Nanobody substitutions against a Chloroflexota L-rhamnose mutarotase

The target was an L-rhamnose mutarotase from a Chloroflexota bacterium, an enzyme that interconverts the anomers of rhamnose. The site was a largely helical surface and the loop beside it, mixing acidic and hydrophobic side chains.

Target sequence: MAMHSAGPYMLKEWNTSMQRIAFALPIKPDRVDEYRRTHAAVWEELQEENTRAGIRNFSVFLFGHHAIGYLECDDWDRAGAYLDASDVQARWQALHEDILDVDTASGLVPLEMLEPVFYQE

Starting nanobody: QVQLQESGGGLVQAGGSLRLSCAASGTSLSNYRNGWYRQAPGKERELVAGILYSGTTFYADSVKSRFTISRDNAKNTVYLQMNSLKPEDTAVYYCAAPSFFSGTPLYWGQGTQVTVSS

A model of the two together, with the target as the first chain:
Amino acid sequence: MAMHSAGPYMLKEWNTSMQRIAFALPIKPDRVDEYRRTHAAVWEELQEENTRAGIRNFSVFLFGHHAIGYLECDDWDRAGAYLDASDVQARWQALHEDILDVDTASGLVPLEMLEPVFYQE
Amino acid sequence: QVQLQESGGGLVQAGGSLRLSCAASGTSLSNYRNGWYRQAPGKERELVAGILYSGTTFYADSVKSRFTISRDNAKNTVYLQMNSLKPEDTAVYYCAAPSFFSGTPLYWGQGTQVTVSS
Repeated sequence: MAMHSAGPYMLKEWNTSMQRIAFALPIKPDRVDEYRRTHAAVWEELQEENTRAGIRNFSVFLFGHHAIGYLECDDWDRAGAYLDASDVQARWQALHEDILDVDTASGLVPLEMLEPVFYQE
Repeated sequence: QVQLQESGGGLVQAGGSLRLSCAASGTSLSNYRNGWYRQAPGKERELVAGILYSGTTFYADSVKSRFTISRDNAKNTVYLQMNSLKPEDTAVYYCAAPSFFSGTPLYWGQGTQVTVSS
């Protein structure tokens, strides 16, 4: 079987840039049950968009009234830019506008990146 | 390629009105939160008004009741209606489409000058 040594799909180059991303996302205290409900049936379309963005191994956990997300990707900035432009992502975010605790002073959901402190294969 | 183009700025007397427009190309503005920001000489750029995915609006305290943000998805345009203008509203006004994931604006317009004379 012939290998394309300069192909864009060389696994060796792909694997050298993997990032592990964790974040916290605030939920309105009285809307945690609704957040749980929407995440019990995440749209297949959104899951496909996450995959197209290069996201793998995406898990979401609840802690009090925060969602804790963990995911892996090769380029977080590119993944974020892809999802920011996605119609599917926009519809998913619109569904959650009254569930997430949006900071109205900034107009942003304060997605807080978590500091990694330990990793074991 | 996403581009944002502001228009509608100018010179106006205190108490007057202006309507700013921000036309977008290369993407749908309804996929983003949209915001108007302003920067006066020597000051930091500040959020003036924003509109969420659902159409819910919010405003800086200094402009509440005087300014109104709106969005026309068919025209892919965001507006800022500015009434009862004061000299303190003098600034360059920018529209922006903030990133959900980074919290910083992904795209900025070039800005339009608003000057309010006493």

Numbering runs sequentially along each chain, with no antibody scheme. All structures and binding outcomes here were computed, and none was measured.

At the start, the nanobody's CDR1 lay near target residues D84 and D87, its CDR2 reached target E97, and its CDR3 set two phenylalanines against the surface around target W76 and L111. Each mutant was compared with the baseline, meaning the best design up to that point.

The first mutant was R33→P + T56→S + F58→N. In the binder, R33 had hydrogen-bonded to the backbone of target G107 and touched L108 and V109, F58 had rested against target T104, S106 and G107, and T56 had no stable partner. The predicted outcome was a large improvement, and this became the baseline. P33 retained target L108, N58 retained T104, and S56 grazed E97. The interface actually shed contacts, so they do not explain the gain.

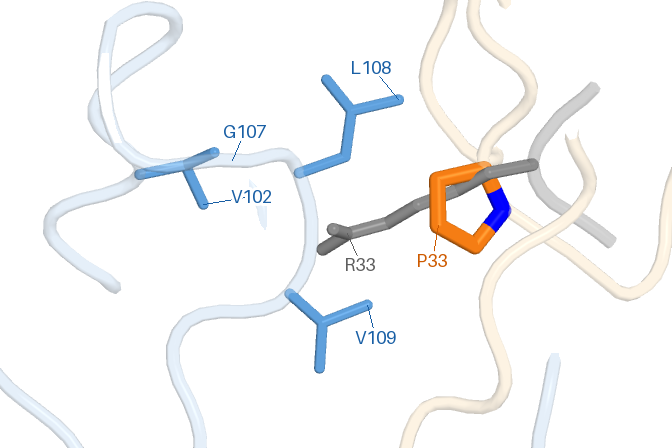
R33→P beside target G107, L108 and V109, with the old side chain gray, the new one orange and target residues blue. In every panel, a dashed line is a polar contact in that particular model; the text counts only contacts that most of the models share.

Y59→T + F100→L + F101→N came next. Binder Y59 had only skimmed target T104, while F100 had covered target L25, Q93 and V109 through L111, and F101 had met target W76, G80, L83, D84 and Q89. The complex was predicted to be far less stable, with no reliable placement of the nanobody. Losing both rings probably removed much of the buried surface, though the substitutions could not be separated here.

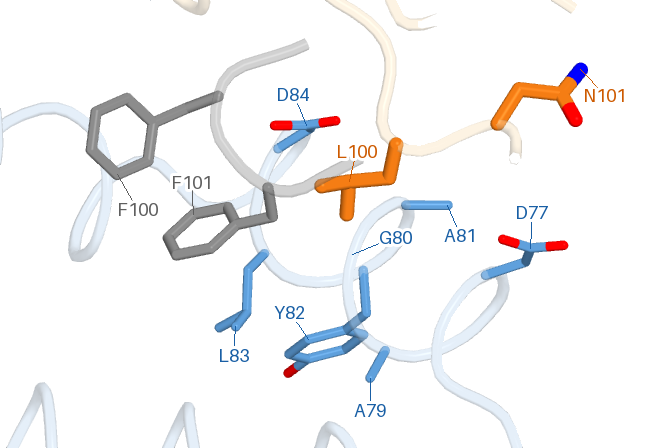
F100→L + F101→N laid onto the baseline's pose, near target G80, L83 and D84.

S54→A removed a CDR2 hydroxyl that had hydrogen-bonded to target E97. This variant was expected to bind more strongly and was carried forward. A54 kept its backbone bond to E97 and settled against both that residue and target A94, while binder G55 and S56 gained backbone bonds to E97. The methyl group may have let the turn sit closer around the glutamate.

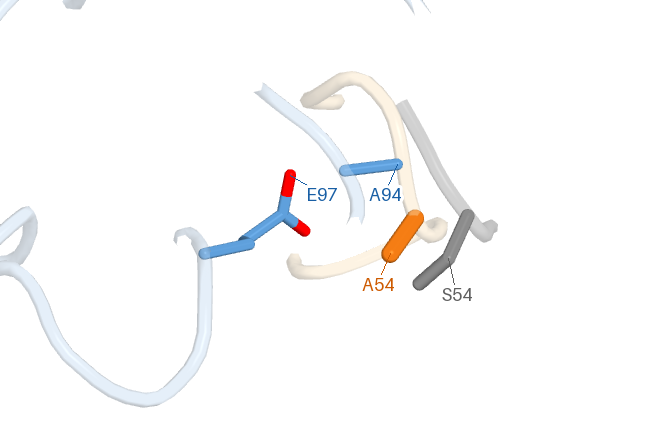
S54→A with target A94 and E97.

In S28→T + P98→F, binder S28 had lacked a lasting contact and P98 had leaned on target L108. Modelled binding improved, so both were kept. T28 still had no partner, while F98 met target V109. A larger hydrophobic group against this nonpolar loop is the likelier cause, although neither substitution was tested alone.

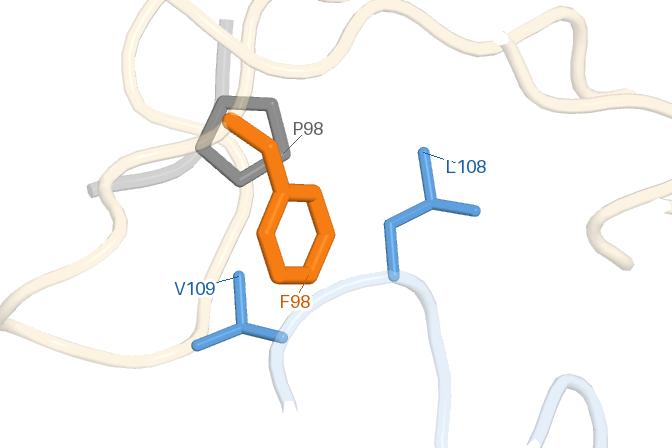
P98→F with target L108 and V109.

G35→S + N58→I altered two binder residues that were only brushing the target, G35 at L108 and N58 at V102 and L108. The modelled complex was about equally stable, and the baseline stayed. S35 remained peripheral and I58 reached target T104, while framework L47 lost target G107 and L108. These small changes may have cancelled out.

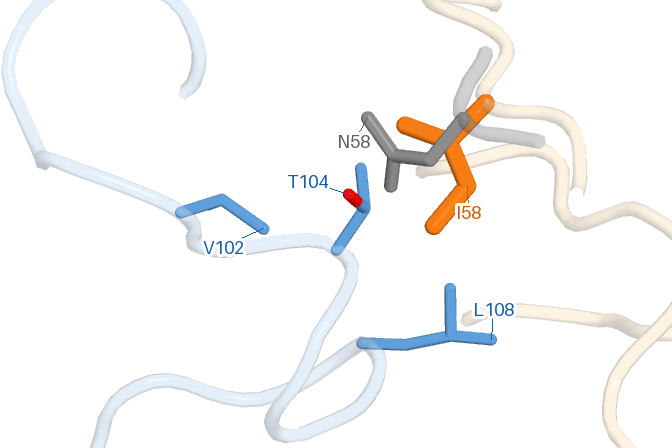
N58→I with target V102, T104 and L108.

S99→Y + F100→H changed two CDR3 neighbors. Both had hydrogen-bonded to target D84, F100 through its backbone, and the F100 ring had touched target Q93, V109 and L111. This mutant was predicted to bind much less strongly, and no dependable pose emerged. Tyrosine may have crowded the serine's spot, and histidine may have been too polar for the hydrophobic patch.

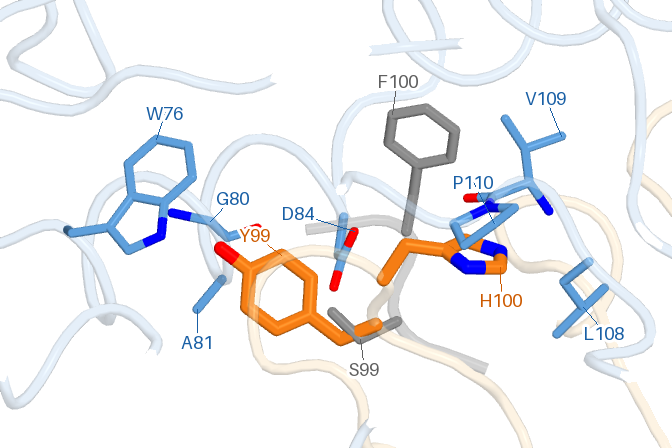
S99→Y + F100→H near target D84, L108 and V109.

With G103→M + L106→A, binder G103 had been just within reach of target V109, and binder L106 of target D84. The computed outcome was an improvement, giving a new baseline. M103 extended onto target P110 and L111, whereas A106 made no persistent contact. The methionine's added hydrophobic coverage probably outweighed contacts lost by binder L47 and L52, though the alanine may also have contributed.

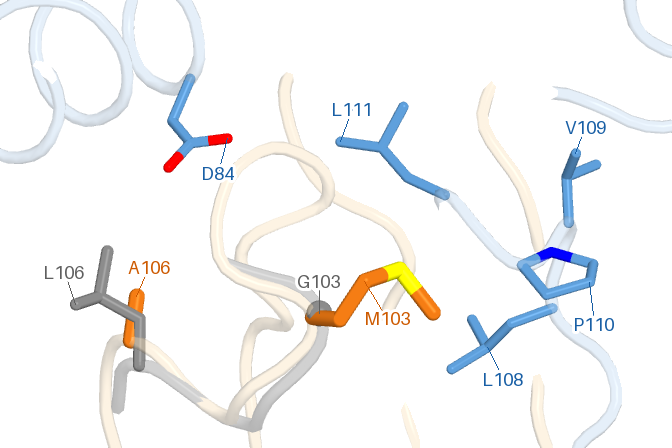
G103→M + L106→A with target D84, V109, P110 and L111.

L52→F + S99→D replaced a binder leucine lying against target E97 and the serine bonded to target D84. The complex was predicted to be much less stable. The nanobody shifted, F52 touched target V102 as well as E97, and D99 sat close to D84. Repulsion between the two carboxylates is the likeliest reason, which leaves the effect of F52 uncertain.

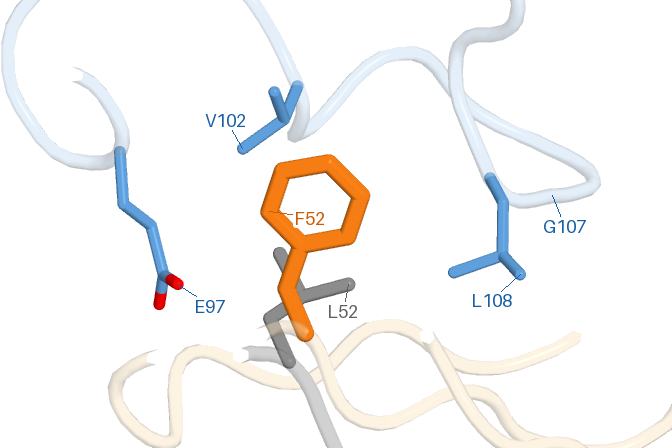
L52→F with target E97, V102 and L108.

F101→N on its own removed the ring nestled among target W76, G80, L83, D84 and Q89. The variant was expected to bind less strongly. N101 touched only target W76 and hydrogen-bonded to its backbone. The pose moved, binder F100 lost target L25 and Q93, and binder N31 lost its bond to target A85. The ring apparently helped position the whole nanobody, which a small amide could not do.

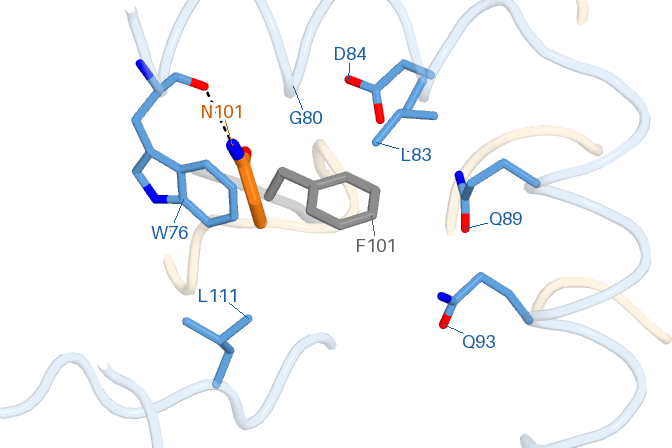
F101→N with target W76, G80, L83, D84 and Q89.

S99→R put a positive charge in place of the binder hydroxyl bonded to target D84. Predicted binding declined sharply. R99 lay against D84 without forming a salt bridge, and binder F101 lost target G80 and D84. Since every mutant with tyrosine, aspartate or arginine here fared badly, the position probably needed a small hydrogen-bond donor more than a complementary charge.

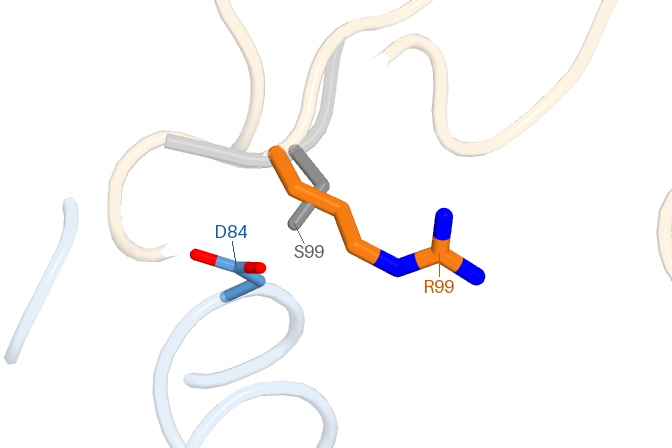
S99→R with target D84.

N31→W + Y53→N involved both CDR1 and CDR2. Binder N31 had hydrogen-bonded to target D87 and the A85 backbone, and Y53 had lain along target A90, Q93 and A94 with a backbone bond to E97. The computed complex was far less stable, and the nanobody could not be placed with confidence. Either the bulky tryptophan or the loss of the tyrosine's flat face could have been responsible.

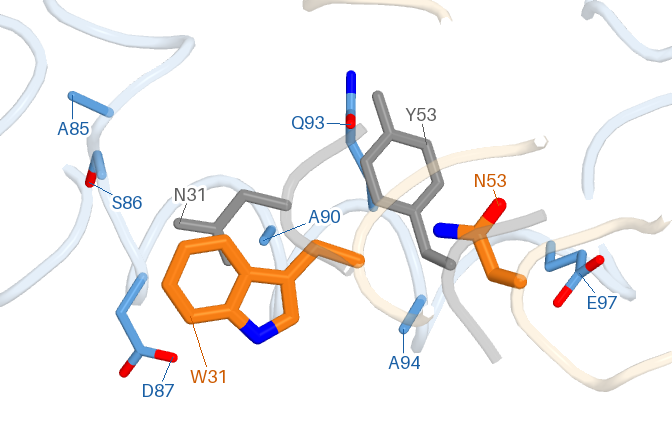
N31→W + Y53→N near target A85, D87, A90, Q93 and A94.

F100→L, now alone, replaced the ring touching target L25, Q93 and L111. This variant was predicted to bind less strongly. L100 kept the backbone bond to target D84 and the Q93 contact, but reached neither target leucine. Hydrophobicity alone was apparently insufficient without the ring's reach.

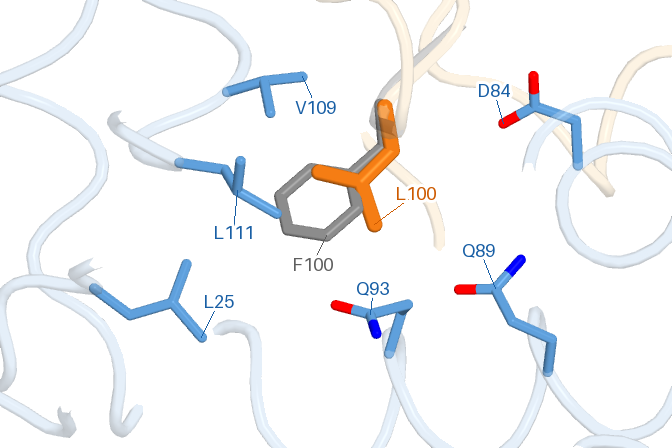
F100→L with target L25, D84, Q93 and L111.

Y32→L changed a CDR1 residue resting against target D84. The modelled outcome was a decline. L32 still touched D84, so the contacts offer no clear explanation. The tyrosine may have covered the aspartate better or supported its own loop.

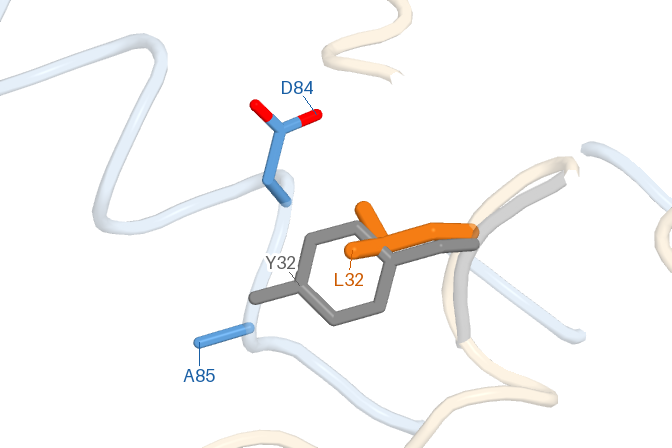
Y32→L with target D84 and A85.

N31→L + A54→S + M103→G combined a new substitution with two reversions. In the binder, N31 had bonded to target A85 and D87, A54 had touched target A94 and E97, and M103 had covered target P110 and L111. Predicted stability fell. L31 stayed against A85 and D87 without hydrogen bonds, S54 lost A94, binder G55 lost its bond to E97, and G103 only grazed the target. Any of these losses could have contributed.

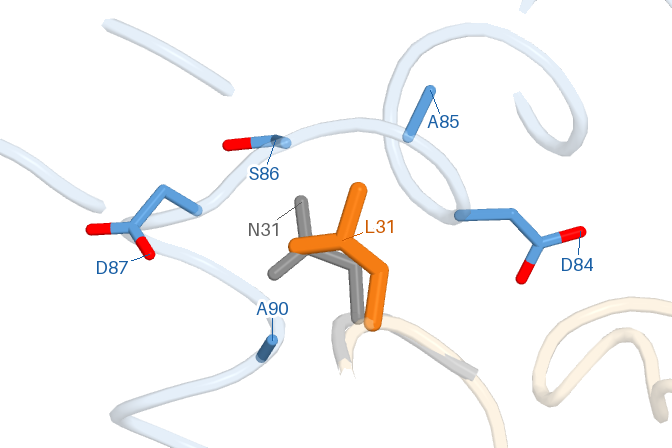
N31→L with target A85, D87 and A90.

N31→R + N58→F replaced two hydrogen-bonding binder amides, N31 at target A85 and D87, and N58, which in this baseline bonded to the target's G107 backbone. The mutant was expected to bind less strongly. R31 formed a salt bridge with D87 but lost the A85 backbone bond, and F58 lay against target S106 and G107 without a hydrogen bond. The salt bridge apparently did not make up for what the amides had provided.

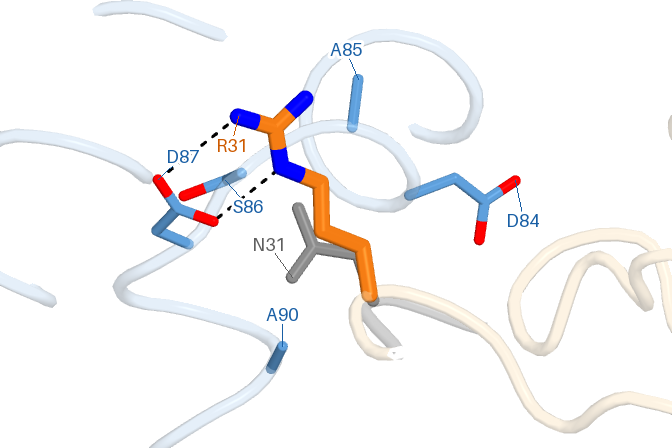
N31→R with target A85, D87 and A90.

In A54→H + F98→I, binder A54 had sat against target A94 and E97, and F98 was by then against target L108. Computed binding declined. H54 held on to E97 but lost A94, while I98 still touched L108. Histidine, like serine, may have fitted beside A94 less well than alanine, though the smaller residue at 98 could also have mattered.

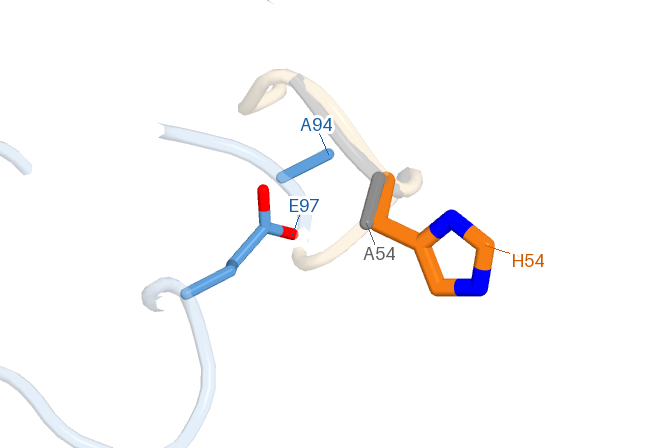
A54→H with target A94 and E97.

S56→A removed another binder hydroxyl that hydrogen-bonded to target E97. The complex was predicted to be about equally stable, and the baseline stayed. A56 kept its backbone bond and close contact with E97, suggesting that the hydroxyl added little.

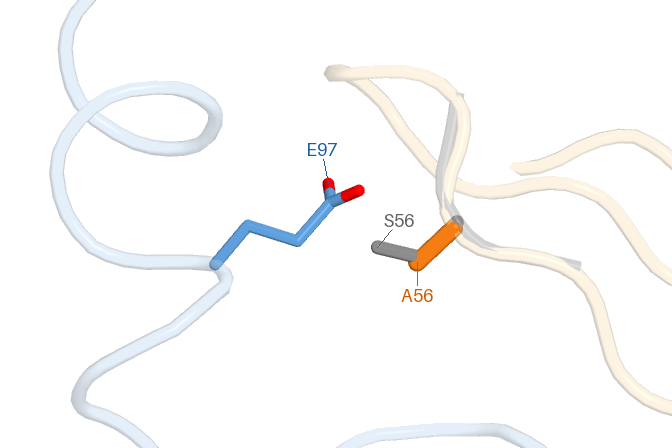
S56→A with target E97.

The best design overall was the baseline reached with G103→M + L106→A, which also carried S28→T, R33→P, S54→A, T56→S, F58→N and P98→F. It was predicted to bind far better than the starting nanobody, with a confidently modelled interface.

Final nanobody: QVQLQESGGGLVQAGGSLRLSCAASGTTLSNYPNGWYRQAPGKERELVAGILYAGSTNYADSVKSRFTISRDNAKNTVYLQMNSLKPEDTAVYYCAAFSFFSMTPAYWGQGTQVTVSS

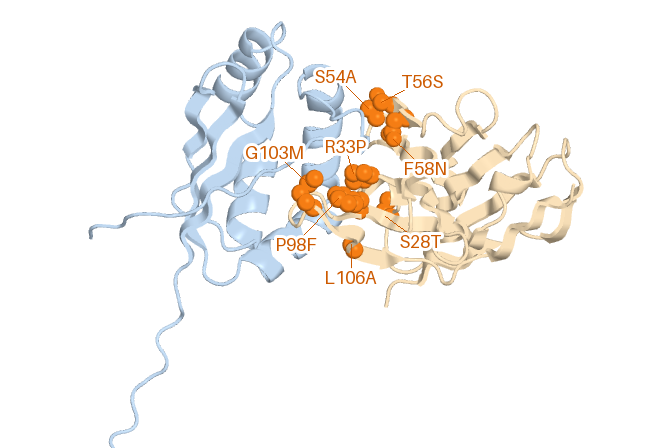
The whole final complex, with the target pale blue, the binder pale orange and side chains differing from the start as orange spheres.

Against this target, the predictions favor a hydrophobic CDR3 with phenylalanine at binder positions 100 and 101, the former reaching target L25 and L111 and the latter sitting among target W76, G80 and L83. They also lean toward F98 and M103 along the target's L108 to L111 stretch, although those gains came from paired substitutions.

Around the target's acidic residues, the predictions favor neutral, closely fitting partners. Target D84 was best served by binder S99 with Y32 alongside, and target D87 and A85 by binder N31. Target E97 suited a CDR2 turn offering backbone hydrogen bonds, with alanine at 54 and serine or alanine at 56, next to the Y53 ring. The models argue against shrinking either interface phenylalanine, putting bulk or charge at 99, or giving up the N31 amide. Arginine placed opposite an aspartate brought no predicted gain in either mutant that tried it.